# Changing a minibinder against a Paenibacillus transcriptional regulator

The target is the C-terminal domain protein of a Paenibacillus transcriptional regulator.

Target sequence: MIQTSMMRREEPGDYLIIKLGEEVWFYESGYFIVRGAQRSFLTITEARLFHLFLQRPNERIFIEELIEHLERFSPCAFTEQNVYVHINRIRKKIEENPKQPRLLLNTRPGYLLSIEERGG

Starting binder: PPLSPAELALLPFKKKLKAILKVAKKGKGARRGAMEEIEKALGQKGYTDEQKDALFEALRELSDDEEEFIRLYDKFMRKILEEDFRRRQ

A model of the two together, with the target as the first chain:
Amino acid sequence: MIQTSMMRREEPGDYLIIKLGEEVWFYESGYFIVRGAQRSFLTITEARLFHLFLQRPNERIFIEELIEHLERFSPCAFTEQNVYVHINRIRKKIEENPKQPRLLLNTRPGYLLSIEERGG
Amino acid sequence: PPLSPAELALLPFKKKLKAILKVAKKGKGARRGAMEEIEKALGQKGYTDEQKDALFEALRELSDDEEEFIRLYDKFMRKILEEDFRRRQ
Repeated sequence: MIQTSMMRREEPGDYLIIKLGEEVWFYESGYFIVRGAQRSFLTITEARLFHLFLQRPNERIFIEELIEHLERFSPCAFTEQNVYVHINRIRKKIEENPKQPRLLLNTRPGYLLSIEERGG
Repeated sequence: PPLSPAELALLPFKKKLKAILKVAKKGKGARRGAMEEIEKALGQKGYTDEQKDALFEALRELSDDEEEFIRLYDKFMRKILEEDFRRRQ
């Protein structure tokens, strides 16, 4: 379960690639999503949030934890609405239908990245 | 969807970047020079994350080699995130 979110490099010089869903991949080298034929780069804030979700896959991360995480790495103050905006932007990149997410889910009072476990 | 206050404050920066991009596209020398200046800016402190994201967008627009852009993006993002790791100490 933790190993799935922390895919090891396959060879020296290889980039870490994480399967998020059937046709959805995250390339850690280059910080971009490939969904079908589309390639989408994560912004700095999106990458910080997504990296935290990848470290704790299938685990609810409370909204206060997300805010604390962002504020540790940015001089800006963040609100729950700010986090929601970034969550939506990530969803537009990883979800087939961002209005009905299957990967980055609401789990009040927070969010959860739902991905299959490797070897599962 | 309406722009947040932070996004509205960023608009003047983005407008200046778009003007620079317009001039830079007039020739290969201007394009390369603009790319070098953006890379230099990304290596410096003093820019917000939003400003850096705008710089990355400009760099991608000027690049005609997506594989080279991906390598540059990875390099700078790793530095940004590595610096964040040190701050967690």

Every structure and binding outcome here was computed, not measured.

## Aspartate 49 to glutamine, lysine 52 to asparagine

Both binder residues lay against target Ile44, and Asp49 formed a salt bridge with target Arg48. The prediction was a large regression from the starting design.

Both replacements still touched Ile44, and Gln49 hydrogen-bonded to target Thr45 and Arg48. Binder Glu7 lost its salt bridge to target Arg89. Weaker charge pairing or the shorter side chain at 52 may have been responsible.

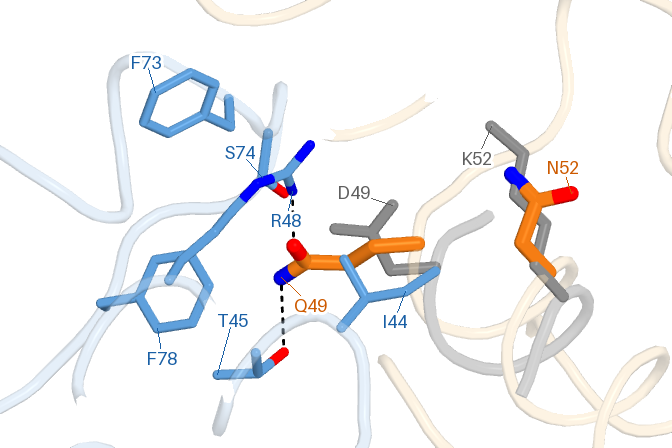
Aspartate 49 to glutamine and lysine 52 to asparagine near target Ile44, Thr45 and Arg48, with old side chains gray, new ones orange and target residues blue. These views use one predicted model apiece and draw its polar contacts as dashes; some don't hold up in repeat predictions, and the text doesn't count them.

## Aspartate 49 to serine, phenylalanine 85 to histidine

Binder Asp49 paired with target Arg48, while Phe85 had no lasting contact. The model estimated that binding was essentially unchanged.

Ser49 hydrogen-bonded to Arg48 and still met target Ile44; His85 stayed uninvolved. A charge at 49 therefore seemed dispensable.

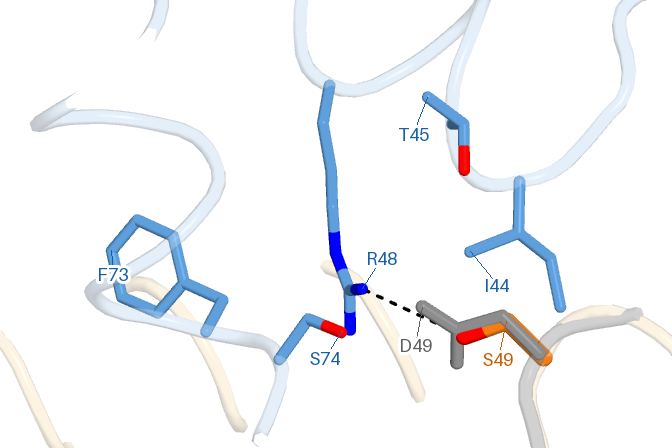
Aspartate 49 to serine near target Ile44 and Arg48.

## Arginine 60 to glutamate, arginine 88 to phenylalanine

Binder Arg60 rested on target Phe41, and Arg88 grazed target Arg72. These changes made predicted binding no different.

Glu60 nearly let go of Phe41, while Phe88 settled against target Arg72 and Phe73. The effects were perhaps small, or cancelled.

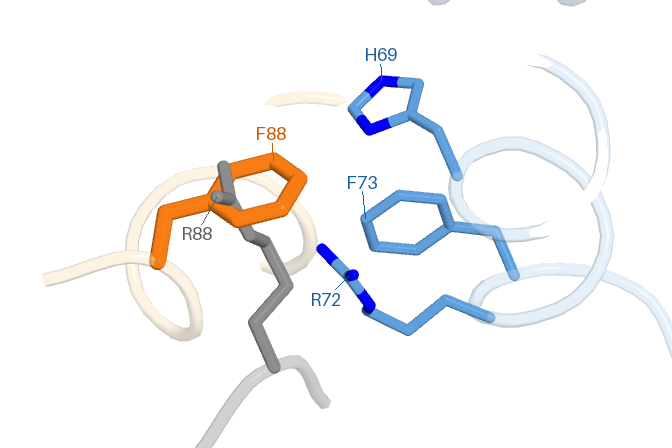
Arginine 88 to phenylalanine near target Arg72 and Phe73, with the old binder laid onto the new pose.

## Aspartate 74 to lysine, methionine 77 to arginine

Binder Asp74 touched target Ser29 and Gly30, hydrogen-bonding to the glycine's backbone; Met77 lay against target Tyr31 and Ile44. The predicted outcome was a large loss of affinity.

The binder shifted, with Lys74 touching only Gly30 and Arg77 only Tyr31. Putting a charge on methionine's hydrophobic patch was probably costly, though the lysine may have contributed.

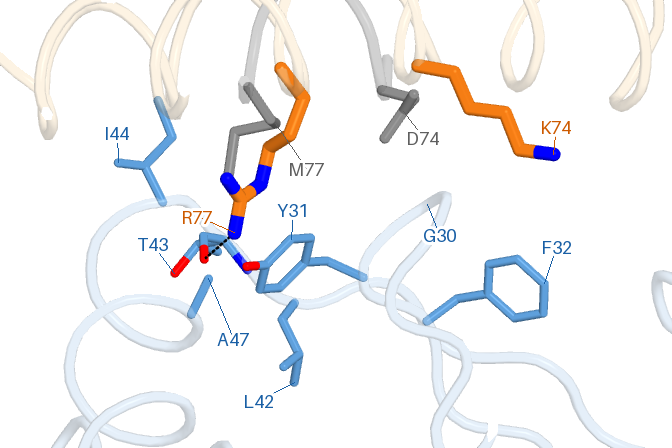
Methionine 77 to arginine and aspartate 74 to lysine near target Gly30, Tyr31 and Ile44.

## Aspartate 74 to threonine, arginine 88 to alanine

Binder Asp74 sat against target Ser29 and Gly30, and Arg88 brushed target Arg72. This mutant was predicted to be the stronger binder and became the running best.

Thr74 touched Gly30, Ala88 met target Phe73, and binder Tyr73 gained a hydrogen bond to the backbone of target Tyr31, although the Glu7 salt bridge disappeared. A compact, neutral residue at 74 may have eased the fit, or removing Arg88 may have relieved repulsion from Arg72.

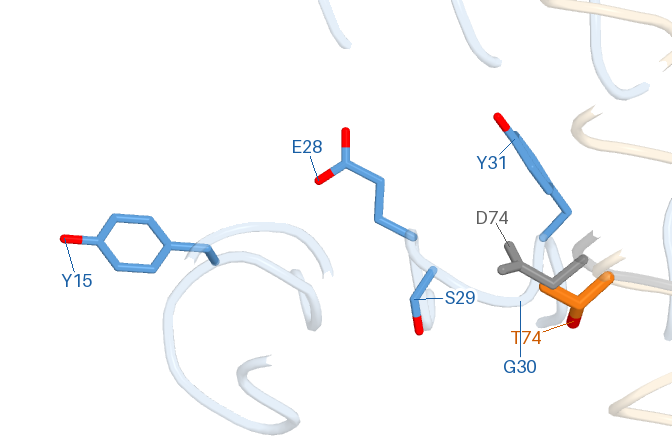
Aspartate 74 to threonine near target Ser29, Gly30 and Tyr31.

## Lysine 52 to isoleucine, glutamate 66 to alanine

Binder Lys52 touched target Ile44, and Glu66 formed a salt bridge with target Arg39. The prediction was a regression from the running best.

Ile52 kept its contact, but binder Asp53 stopped packing against Ile44, and Ala66 scarcely reached Arg39. Either loss could explain the result.

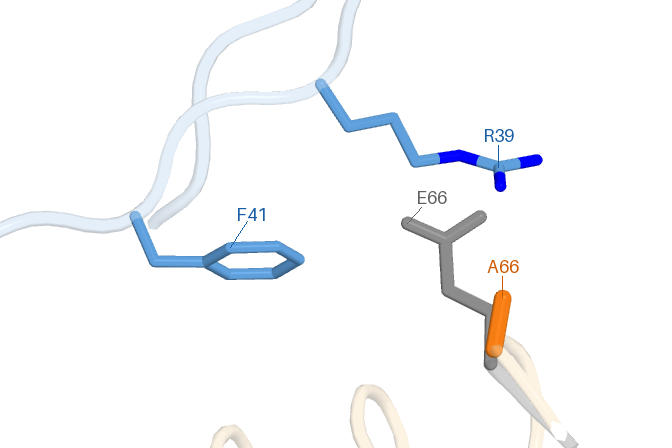
Glutamate 66 to alanine near target Arg39 and Phe41.

## Glutamate 66 to glutamine, arginine 78 to asparagine

Binder Glu66 paired with target Arg39, and Arg78 hydrogen-bonded to the backbone of target Ser29. The model estimated no real change in binding.

Gln66 hydrogen-bonded to Arg39, and Asn78 preserved the bond to Ser29. Neutral polar groups apparently sufficed.

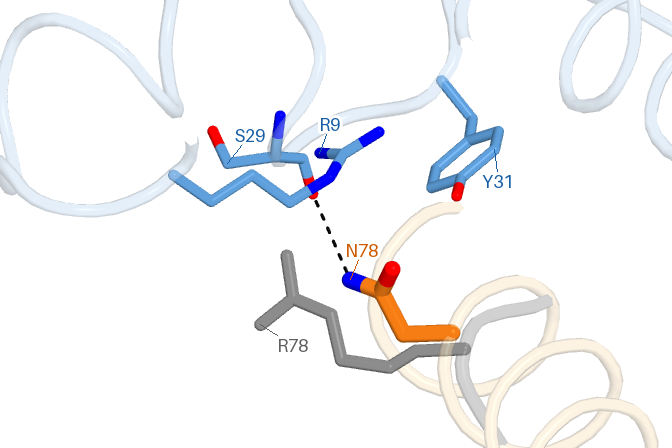
Arginine 78 to asparagine near target Ser29 and Tyr31.

## Glutamate 39 to valine, leucine 81 to phenylalanine

Binder Glu39 made no lasting contact, and Leu81 touched only target Tyr31. The changes made predicted binding stronger, and both joined the running best.

Phe81 kept Tyr31 and reached Ala47, Arg48 and His51 on a target helix, while Val39 stayed off the interface. The larger ring probably filled space that leucine left open, though it was not tested alone.

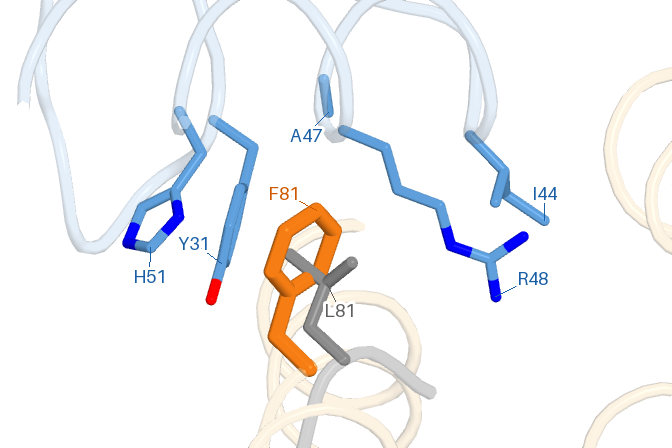
Leucine 81 to phenylalanine near target Tyr31, Ala47, Arg48 and His51.

## Leucine 11 to lysine, isoleucine 70 to glutamine

Binder Leu11 was off the interface, while Ile70 lay across target Phe32, Arg39 and Phe41. The predicted outcome was no change in affinity.

Lys11 remained uninvolved. Gln70 kept both rings and hydrogen-bonded to Arg39, plausibly trading some hydrophobic contact for a polar one.

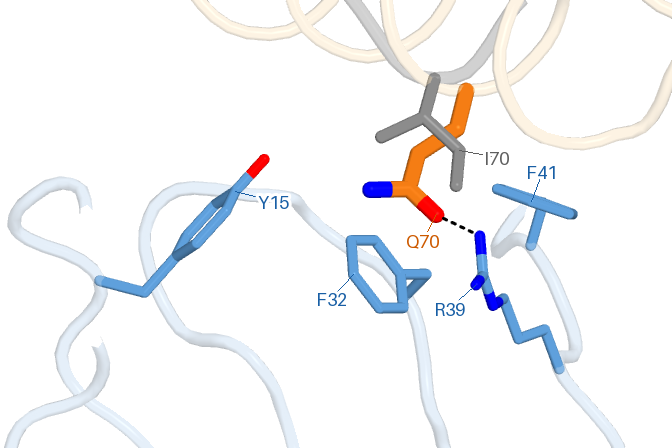
Isoleucine 70 to glutamine near target Phe32, Arg39 and Phe41.

## Phenylalanine 69 to tyrosine, isoleucine 70 to glutamine

Binder Phe69 and Ile70 both leaned on target Phe41. Built from the running best, this mutant was predicted to be neither stronger nor weaker.

Tyr69 kept that contact, and Gln70 again bonded to target Arg39. The added hydroxyl seemed to offer little.

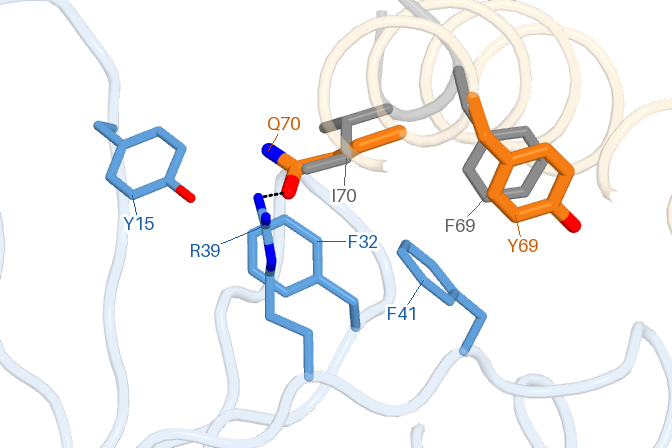
Phenylalanine 69 to tyrosine and isoleucine 70 to glutamine near target Phe32, Arg39 and Phe41.

## Glutamate 37 to isoleucine, arginine 60 to lysine

Binder Glu37 had no regular partner, and Arg60 touched target Phe41. The prediction was level with the running best.

Ile37 found no partner either. Lys60 still met Phe41, presumably because its long chain could stand in for arginine's.

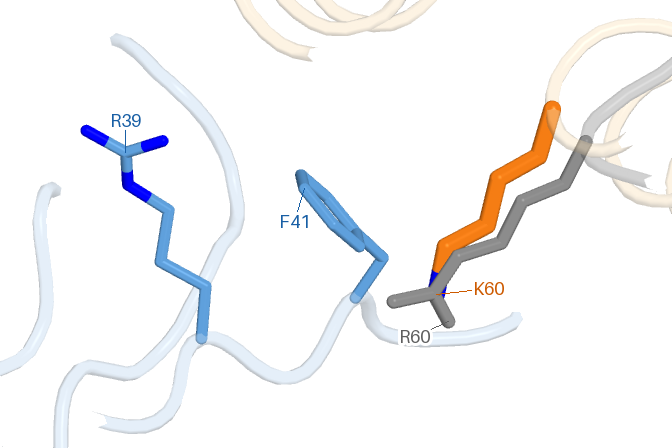
Arginine 60 to lysine near target Arg39 and Phe41.

## Isoleucine 20 to leucine, isoleucine 70 to glutamine

Binder Ile20 lay outside the interface; Ile70 touched target Phe32, Arg39 and Phe41. The model estimated that binding stayed about the same.

Leu20 remained outside, and Gln70 kept those neighbors while hydrogen-bonding to Arg39. Binder Phe81 lost touch with target His51, suggesting that this contact was not essential.

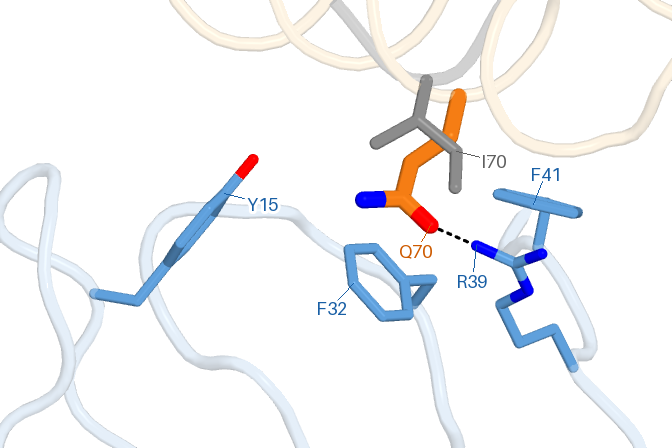
Isoleucine 70 to glutamine near target Phe32, Arg39 and Phe41.

## Arginine 60 to lysine, isoleucine 70 to glutamine

Binder Arg60 and Ile70 shared target Phe41 as a partner. Changing both made little difference to predicted binding.

Lys60 only grazed Phe41, while Gln70 hydrogen-bonded to target Tyr15 and Arg39. Extra hydrogen bonds may bring little when they replace bonds to water.

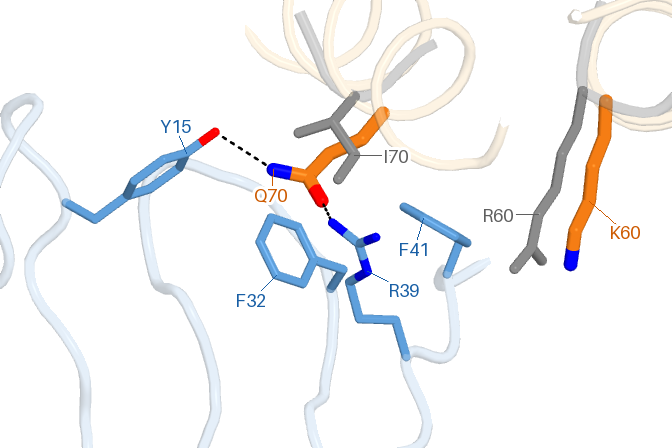
Arginine 60 to lysine and isoleucine 70 to glutamine near target Tyr15, Arg39 and Phe41.

## Tyrosine 73 to tryptophan, aspartate 84 to leucine

Binder Tyr73 packed against target Tyr31 and Phe41 and hydrogen-bonded to the backbone at Tyr31 and Leu42. Binder Asp84 paired with target Arg48 and touched target Phe73. The predicted outcome was a steep loss of affinity.

The binder moved. Trp73 lost tyrosine's hydrogen bonds, bonding to the backbone of target Gly30 instead, and Leu84 touched only target His51. The bulkier ring and the missing salt bridge were both plausible causes.

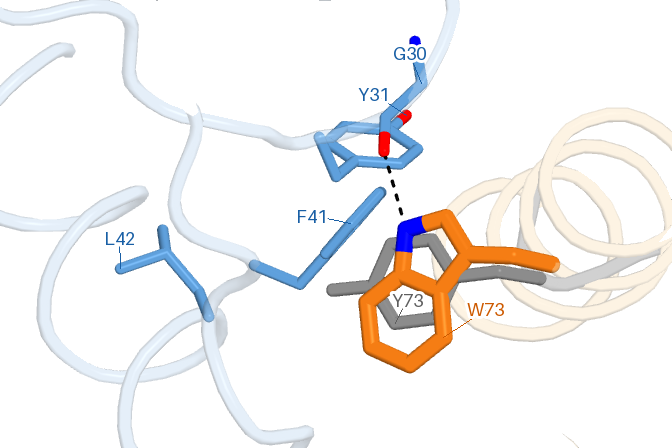
Tyrosine 73 to tryptophan near target Gly30, Tyr31, Phe41 and Leu42.

## Glutamate 7 to tryptophan, aspartate 84 to asparagine

Binder Glu7 and Asp84 formed salt bridges with target Arg89 and Arg48, respectively. This mutant was predicted to be a weaker binder than the running best.

Trp7 made no lasting contact, Asn84 offered Arg48 a hydrogen bond instead, and binder Glu67 lost its salt bridge to target Arg39. Since an earlier mutant improved without the Glu7 bridge, the charge at 84 was the likelier factor.

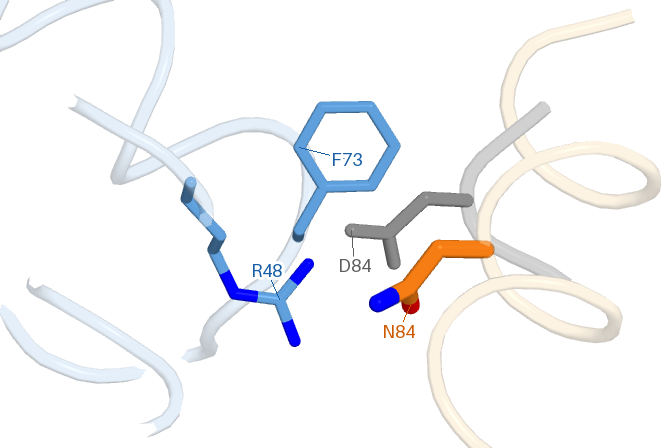
Aspartate 84 to asparagine near target Arg48 and Phe73.

## Aspartate 49 to proline, aspartate 53 to serine

Binder Asp49 paired with target Arg48; Asp53 lay against target Thr43 and Ile44 and hydrogen-bonded to the latter's backbone. The prediction was a severe regression from the running best.

Pro49 touched only Ile44, and Ser53 kept the hydrogen bond but lost the packing. The Glu67 bridge also vanished. Unlike the serine tolerated at 49, proline could not bond to Arg48 and may have disturbed the binder's helix; the smaller residue at 53 could also have mattered.

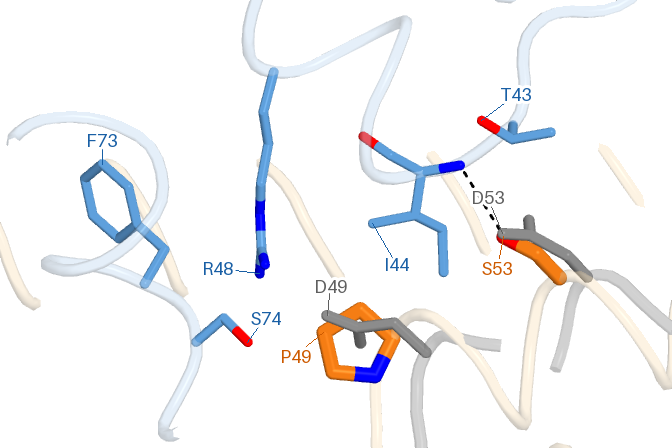
Aspartate 49 to proline and aspartate 53 to serine near target Thr43, Ile44 and Arg48.

## Isoleucine 70 to glutamate, tyrosine 73 to isoleucine

Binder Ile70 touched target Phe32, Arg39 and Phe41, while Tyr73 combined ring packing with bonds to the target's backbone. The model estimated that binding was greatly diminished.

Glu70 paired with Arg39, which binder Glu66 no longer did, but left Phe32. Ile73 retained only Phe41. Because glutamine was tolerated at 70, losing the tyrosine was the likelier cause, although a charge at 70 may also have hurt.

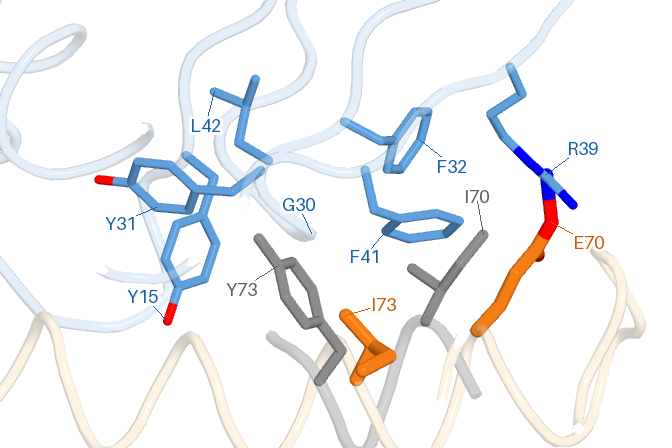
Isoleucine 70 to glutamate and tyrosine 73 to isoleucine near target Tyr31, Arg39, Phe41 and Leu42.

## Glutamate 50 to glutamine, isoleucine 80 to valine

Binder Glu50 skimmed target Cys76, and Ile80 rested on target Ile44. The changes left predicted binding much as it was.

Both contacts persisted, so the smaller valine apparently reached far enough.

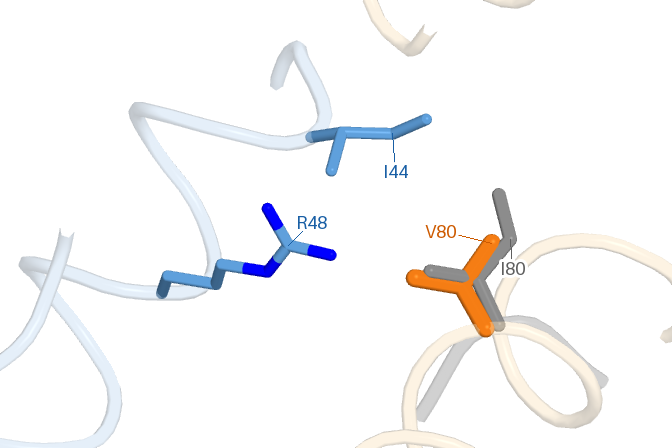
Isoleucine 80 to valine near target Ile44 and Arg48.

## What this target wants from a binder

The best design, predicted to bind better than the start, carried glutamate 39 to valine, aspartate 74 to threonine, leucine 81 to phenylalanine and arginine 88 to alanine.

Final binder: PPLSPAELALLPFKKKLKAILKVAKKGKGARRGAMEEIVKALGQKGYTDEQKDALFEALRELSDDEEEFIRLYTKFMRKIFEEDFRRAQ

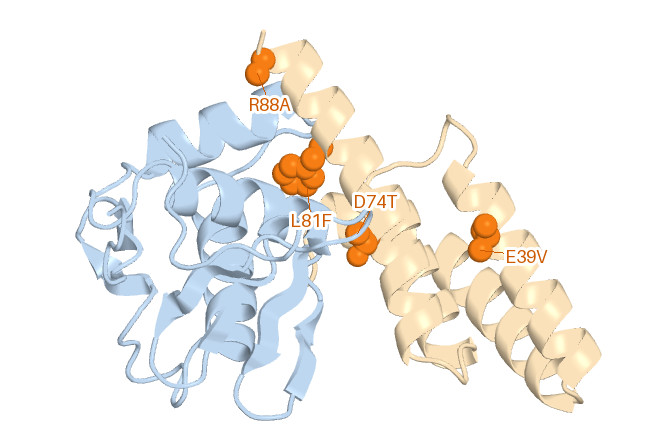
The final complex, with the target pale blue, the binder pale orange and side chains that differ from the start as orange spheres.

Changes came in pairs, so single-position preferences remain inferences. The predictions favor a hydrophobic center on the binder's fourth helix, covering target Tyr31, Phe41 and Ile44: an aromatic at 69, tyrosine at 73 to bond with the target's backbone too, methionine at 77, isoleucine or valine at 80, and phenylalanine at 81. They favor threonine at 74 together with alanine at 88, and keeping Lys52 and Asp53 on the third helix against target Ile44.

Around that center, they favor aspartate at 84 and aspartate or serine at 49 for target Arg48, with glutamate or glutamine at 66 for target Arg39. Binder position 60 was permissive, and 70 accepted isoleucine or glutamine. The predictions argue against replacing binder Tyr73, removing the charge at 84, placing proline at 49, or introducing positive charges at 74 and 77.